Researcher: The target is an Hpt domain-containing protein from Dyella sp.: MSPTNVNPASFARSAEVRKIFIRSCEADLRAILHAWEQQDKDDLLKRLHALKGALIVFRAGDAAALCEQFEEDLRKHSLPACEGALLQLDRALRDLIDSYQ

The starting binder is a nanobody, numbered sequentially along its chain: QVQLVETGGGLVQAGGSLRLSCAASGNSVSSYSMGWYRQAPGKQRELVAAIMRGGKTIYADSVQGRFTISRDNAKNAVYLQMNSLTPEDTAVYFCNARLFSLSISGGVEDYWGQGTQVTVSS

Computed backbone of the complex, before any changes:
Amino acid sequence: MSPTNVNPASFARSAEVRKIFIRSCEADLRAILHAWEQQDKDDLLKRLHALKGALIVFRAGDAAALCEQFEEDLRKHSLPACEGALLQLDRALRDLIDSYQ
Amino acid sequence: QVQLVETGGGLVQAGGSLRLSCAASGNSVSSYSMGWYRQAPGKQRELVAAIMRGGKTIYADSVQGRFTISRDNAKNAVYLQMNSLTPEDTAVYFCNARLFSLSISGGVEDYWGQGTQVTVSS
Repeated sequence: MSPTNVNPASFARSAEVRKIFIRSCEADLRAILHAWEQQDKDDLLKRLHALKGALIVFRAGDAAALCEQFEEDLRKHSLPACEGALLQLDRALRDLIDSYQ
Repeated sequence: QVQLVETGGGLVQAGGSLRLSCAASGNSVSSYSMGWYRQAPGKQRELVAAIMRGGKTIYADSVQGRFTISRDNAKNAVYLQMNSLTPEDTAVYFCNARLFSLSISGGVEDYWGQGTQVTVSS
């Protein structure tokens, strides 16, 4: 986000950046759910790492912490044991996306 | 709405087998991920096996090689074949149907049966 001047174009750019972020979160959630459906642990880890980075930049720390927990679970446990972490993250992301409406 | 009813539980000696059935009604479950969960006294409910809508299966480490999940979409049903049972498999077994909505406002559709008791005696 650029440093703002006080004109309306600056505010519109801020809203556009937030909209882009939210659409990216939607795409990431769909990709994560697809990777889970395919039981693709490596793809899950890759997507969680990238999503966590974006969530931190946009100060969605609670959701970022859930990404980190899910990554840790995936490294230490089989996929069945990680379902709880997936469900927590799914709920948090949907709540985050809904909050920007 | 989906209603799920489990059958096939009971008492069995260690080393024996049981076949659990889950009949779904109210809606087709062909687009759902179907699962079997279990809960032993004093423990949290845990995933035992799941079968994704595309047919991929997952199993808890403790049941791998002994249990087989299958689905029959034409009969709107899912099954759990349980072989080489041990007392550690004693639990109430629950059927689950789960669908992650692609609409963000739709959330997760998550339906549970009432459970069927499986008791494995030594």

Where do they meet?

Modeller: On a mostly helical surface of the target, where L33, L86 and L87 lie among charged residues such as R30, E37, E83 and R94, with Q39 and S78 in loops. All structures and binding effects here are computed from models, not measured. Each round mutates the parent sequence, the best binder so far, and is compared with it.

Researcher: The first round is I58R, in CDR2. The isoleucine rests against target Q39 and P80. Is the mutation bad news for binding?

Modeller: Yes, very bad news in the prediction. No reliable pose emerges, perhaps because a long, charged side chain does not fit there.

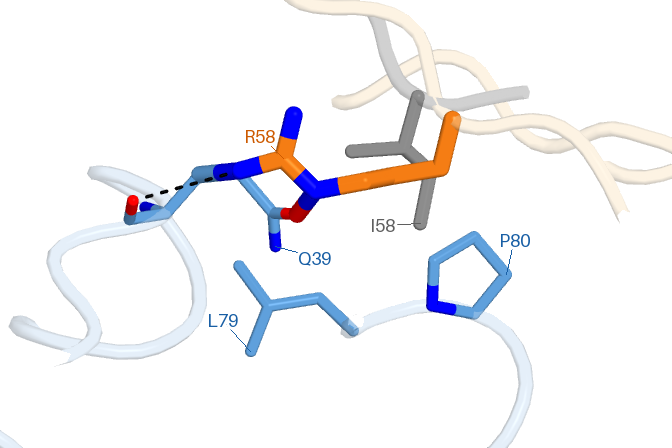
I58R near target Q39, L79 and P80, with the old side chain gray, the new one orange and target residues blue. In every panel, a dashed line is a polar contact in that particular model; the text counts only contacts that most of the models share.

Researcher: In CDR3, I104 packs against target E26, L29 and I97, and its backbone hydrogen-bonds to R94. Would I104R disrupt binding?

Modeller: Yes, predicted binding is weaker. The arginine only grazes target D98 and Q101, and binder S103 loses its backbone bond to target R94. This patch probably prefers a nonpolar side chain.

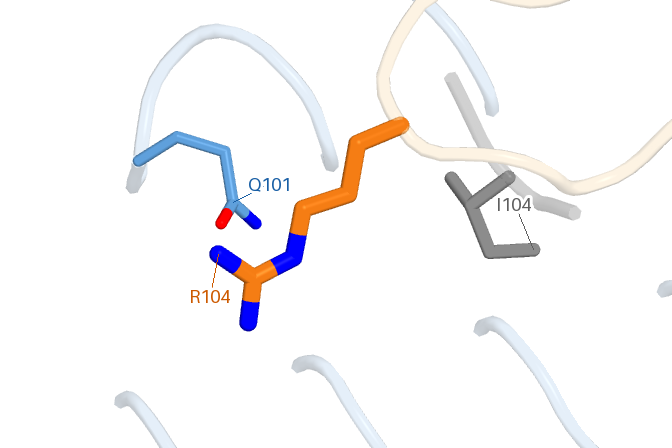
I104R near target Q101, with the old binder overlaid on the new pose.

Researcher: R98, also in CDR3, forms a salt bridge with target E83 and touches L87. Does R98M reduce the binder's hold?

Modeller: Yes, the modelled hold is greatly reduced, and the pose becomes uncertain. Methionine is long but neutral, so positive charge may matter near this acidic part of the target.

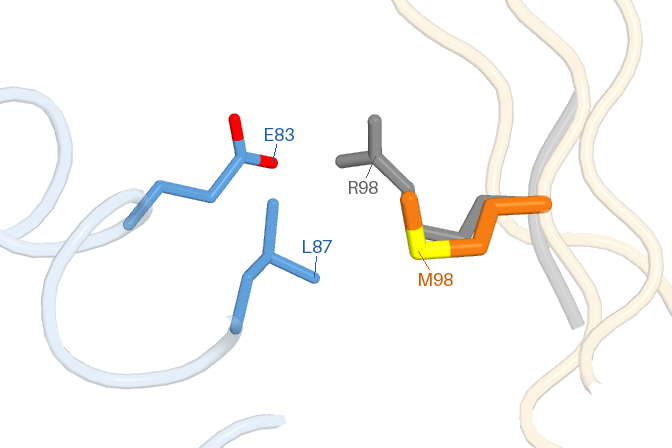
R98M near target E83 and L87, overlaid on the earlier design's pose.

Researcher: CDR3's S101 just brushes target R94. Is binding diminished in the S101T variant?

Modeller: No, it is predicted to be about the same. T101 gains a backbone hydrogen bond to target R94 while binder S103 loses one, possibly an even trade. The parent sequence stays.

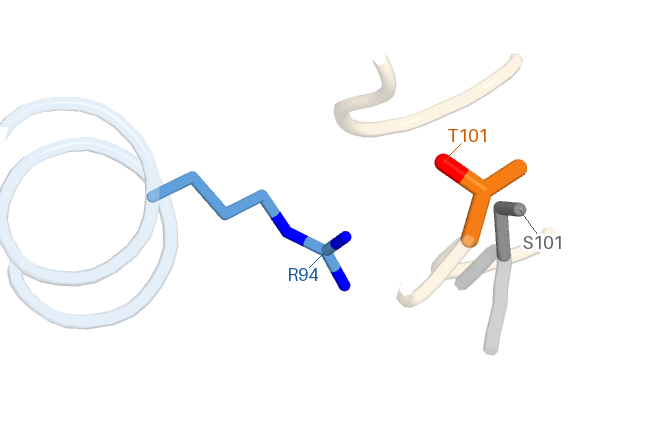
S101T beside target R94.

Researcher: K56 in CDR2 lies against target Q38. Would K56T be expected to raise or lower binding?

Modeller: Lower it, by a lot. The model cannot settle on a pose. Threonine lacks both the reach and the charge of lysine, and either could matter.

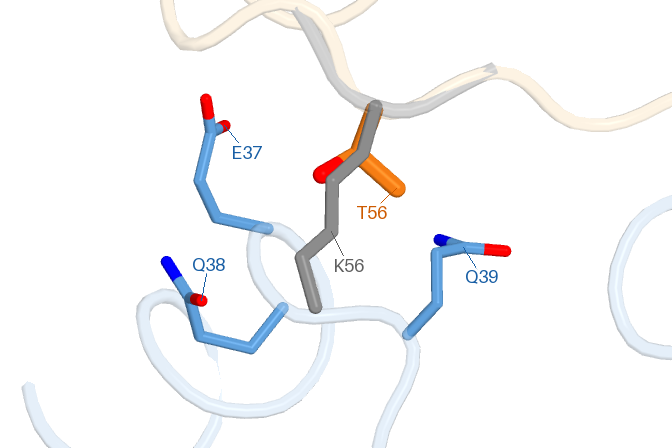
K56T near target E37, Q38 and Q39, overlaid on the earlier design's pose.

Researcher: Binder S33, in CDR1, has no steady contact with the target. What's the verdict on S33W?

Modeller: Favorable: stronger predicted binding. The tryptophan packs against target L33, W36, E37 and L86 and hydrogen-bonds to E37. Its large ring probably covers nonpolar surface that serine cannot reach, while its NH can satisfy the acid. S33W joins the parent sequence.

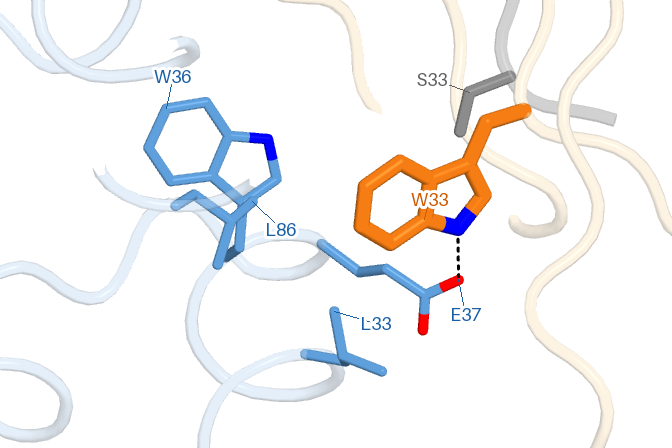
S33W among target L33, W36, E37 and L86.

Researcher: Next come I58S and L102D together. I58 sits against target Q39 and P80, and L102 in CDR3 makes a backbone hydrogen bond to target R30. Is the pair bad news?

Modeller: No, the prediction is good news, and both are carried forward. S58 hydrogen-bonds to target Q39 and still touches P80. D102 keeps the backbone bond, and its charge may suit target R30. Binder R53 also gains packing against target E37. This round alone cannot divide the credit.

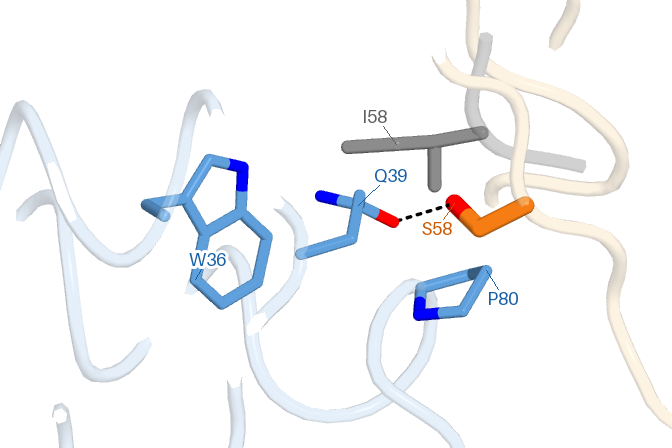
I58S near target W36, Q39 and P80.

Researcher: R53 in CDR2 packs against target E37 and forms a salt bridge with it. F100 in CDR3 covers target L33, L87 and D90. Would R53L with F100L disrupt binding?

Modeller: Yes, severely, according to the model, which finds no dependable pose. One mutation removes a charge partner and the other shrinks a nonpolar contact, so either could be responsible.

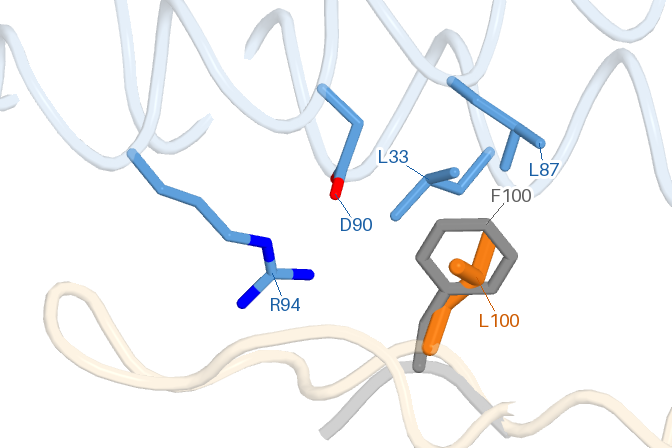
F100L near target L33, L87, D90 and R94, overlaid on the earlier design's pose.

Researcher: R98 still has its salt bridge to target E83 and its contact with L87. Does R98K reduce the hold?

Modeller: No, the predicted hold becomes firmer, and K98 enters the parent sequence. It keeps the contact with target L87, but the salt bridge no longer appears, so the contacts don't explain the gain. Unlike methionine, lysine does preserve the positive charge.

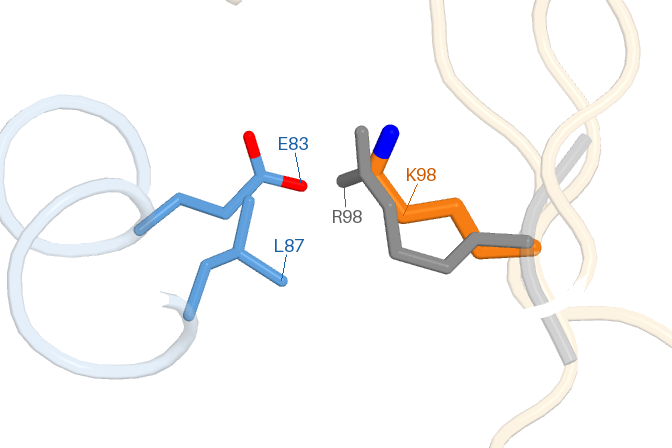
R98K near target E83 and L87.

Researcher: S58 hydrogen-bonds to target Q39 and touches P80. Is binding diminished when S58I restores the original residue?

Modeller: Yes, predicted binding is greatly diminished. Isoleucine packs against target W36, Q39 and P80 but cannot make the side-chain hydrogen bond. Binder M52 loses its packing on target Q39, and binder R53 its packing on target E37. So serine itself matters in this background, perhaps for its size or its hydroxyl.

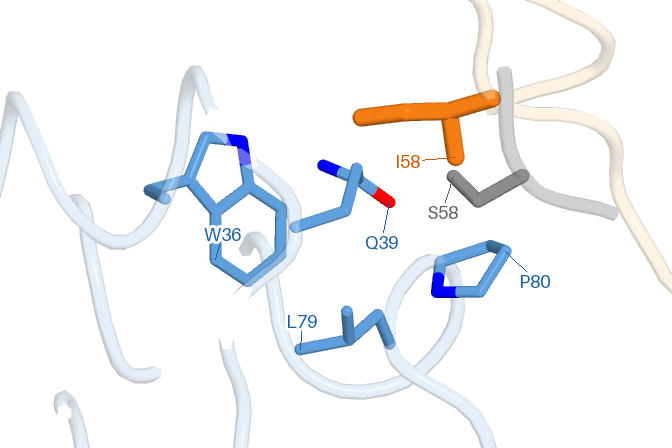
S58I near target W36, Q39, L79 and P80.

Researcher: D102 meets target R30 through its backbone. Would D102R be expected to raise or lower binding?

Modeller: Lower it, most likely. The arginine trades that bond for packing on target L33 and H34 and a hydrogen bond to H34. Binder W33 loses its contacts with target E37. A long, positive side chain may be unwelcome near target R30 and may unsettle neighbouring contacts.

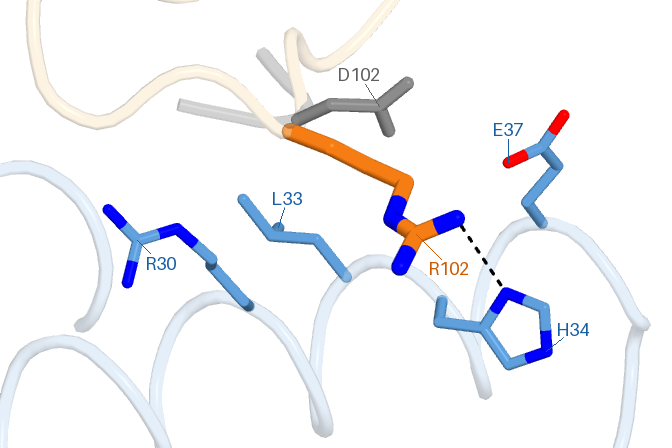
D102R near target R30, L33, H34 and E37, with the old binder overlaid on the new pose.

Researcher: Binder W33 packs against target W36, E37 and L86 and hydrogen-bonds to E37. K56 lies along target Q38 and bonds to its backbone. What's the verdict on W33T with K56T?

Modeller: Unfavorable: much weaker predicted binding. T33 makes no lasting contact, and T56 touches target Q39 instead. Both are probably too short to replace what is lost. K56T also fares badly alone, so the share due to W33T is unknown.

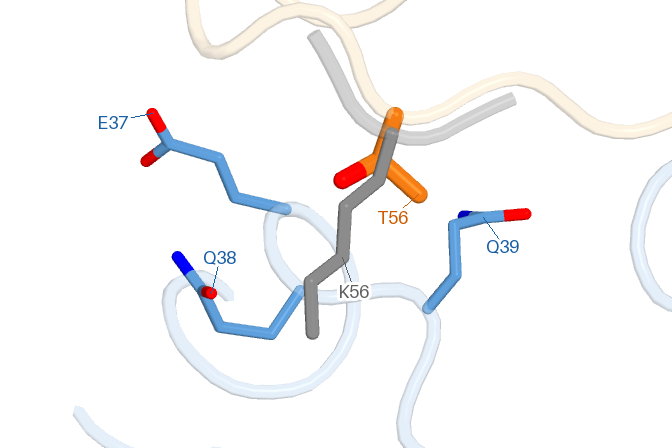
K56T near target E37, Q38 and Q39.

Researcher: K98 leans on target L87. Is K98Y bad news?

Modeller: Yes, the predicted loss is large, with no trustworthy pose. Tyrosine, like methionine, is neutral, which again suggests a need for positive charge, though its stiff ring may also fit poorly.

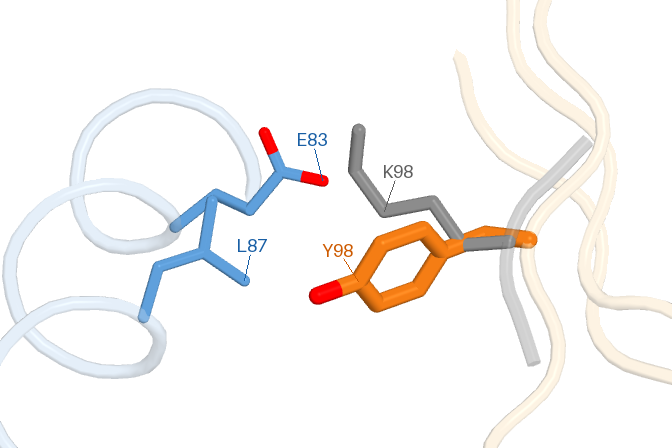
K98Y near target E83 and L87, overlaid on the earlier design's pose.

Researcher: Back to S58, with its bond to target Q39 and its contact with P80. Would S58A disrupt binding?

Modeller: Yes, modelled binding is badly disrupted. Alanine keeps the contact with target P80 but loses the bond to Q39, and binder W33 and R53 lose hydrogen bonds to target E37. Smallness is apparently not enough: the hydroxyl is probably what sets serine apart.

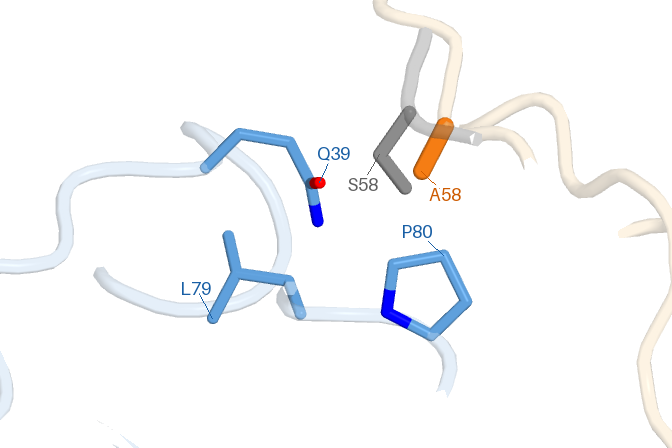
S58A near target Q39, L79 and P80.

Researcher: In CDR2, K56 holds target Q38, and the backbone of Y59 bonds to target S78. Do K56E and Y59F together reduce the hold?

Modeller: Yes, the predicted hold is far weaker. The pose shifts, with E56 touching target P80 and bonding to the backbone of L79. F59 has no stable contact, and binder W33 comes away from target W36 and E37. I suspect the charge reversal near target E37, but the two mutations are not separated.

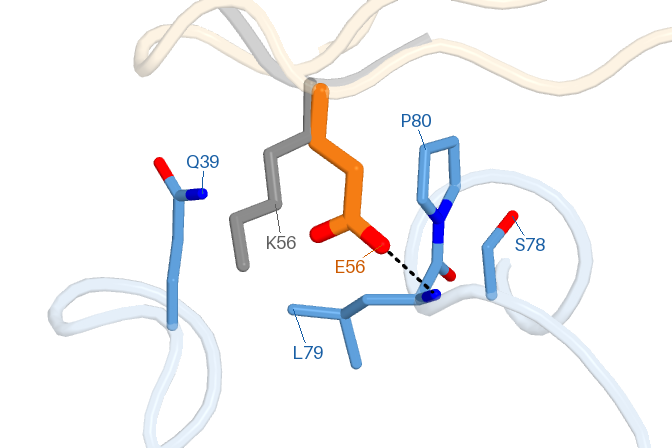
K56E near target Q39, S78, L79 and P80, with the old binder overlaid on the new pose.

Researcher: K98 touches target L87, and F100 covers target L33, L87 and D90. Is binding diminished with K98T plus F100L?

Modeller: Yes, sharply in the prediction, and no convincing pose appears. Losing the charge at binder position 98 could suffice. F100L is never tested alone, so its own cost is uncertain.

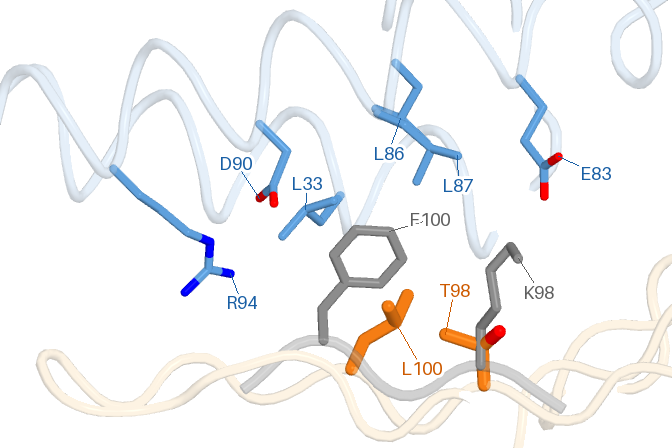
F100L and K98T near target L33, E83, L86, L87, D90 and R94, overlaid on the earlier design's pose.

Researcher: T57 in CDR2 only skims target Q39, and S105 in CDR3 only skims target D98. Would T57P with S105Y be expected to raise or lower binding?

Modeller: Lower it considerably, with no well-defined pose. Such light contacts don't explain the loss. Proline could distort the CDR2 backbone, or tyrosine could crowd the target helix.

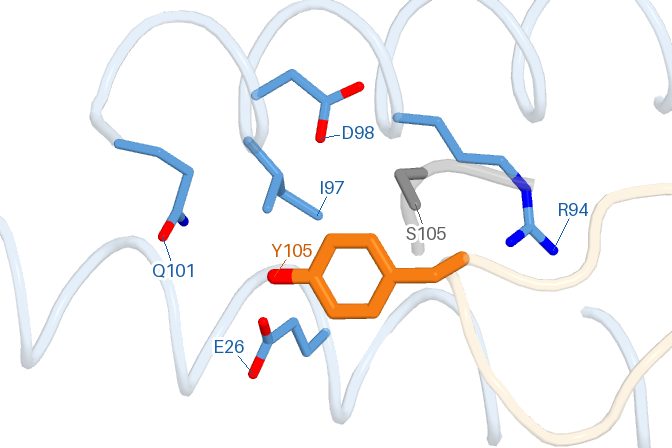
S105Y near target E26, R94, I97, D98 and Q101.

Researcher: Which design comes out best, and what does this target want?

Modeller: The best carries S33W, I58S, R98K and L102D. It is predicted to bind far better than the start, with a confidently modelled interface: QVQLVETGGGLVQAGGSLRLSCAASGNSVSSYWMGWYRQAPGKQRELVAAIMRGGKTSYADSVQGRFTISRDNAKNAVYLQMNSLTPEDTAVYFCNAKLFSDSISGGVEDYWGQGTQVTVSS

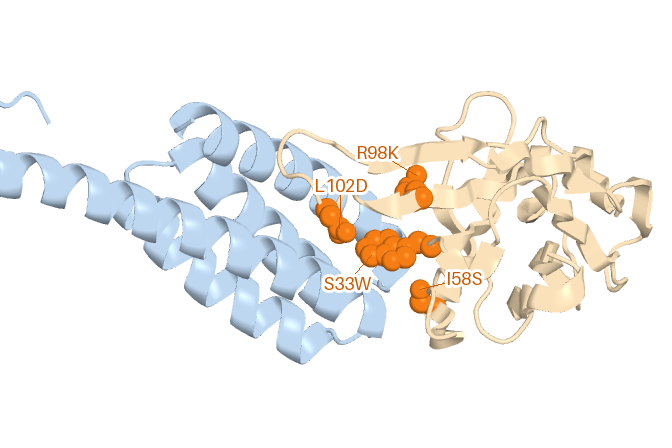
The whole final complex, with the target pale blue, the binder pale orange and the side chains that differ from the start as orange spheres.

Modeller: The predictions favor large or nonpolar side chains on the helices: binder W33 against target W36, E37 and L86, and binder I104 against target I97. Binder F100 also covers target L33 and L87, though its importance is not isolated.

Around that packing, they favor a small hydrogen-bonding serine at binder position 58 for target Q39, lysine at 56 for target Q38, and a positive residue at 98 near target L87 and E83, with lysine ahead of arginine. Binder R53 pairs with target E37, binder Y37 bonds to target E83, and the backbone of binder residues 101 to 103 holds target R30 and R94.

On the binder, the predictions argue against arginine at 102 or 104, neutral residues at 98, a short side chain at 56, and either bulk or a missing hydroxyl at 58.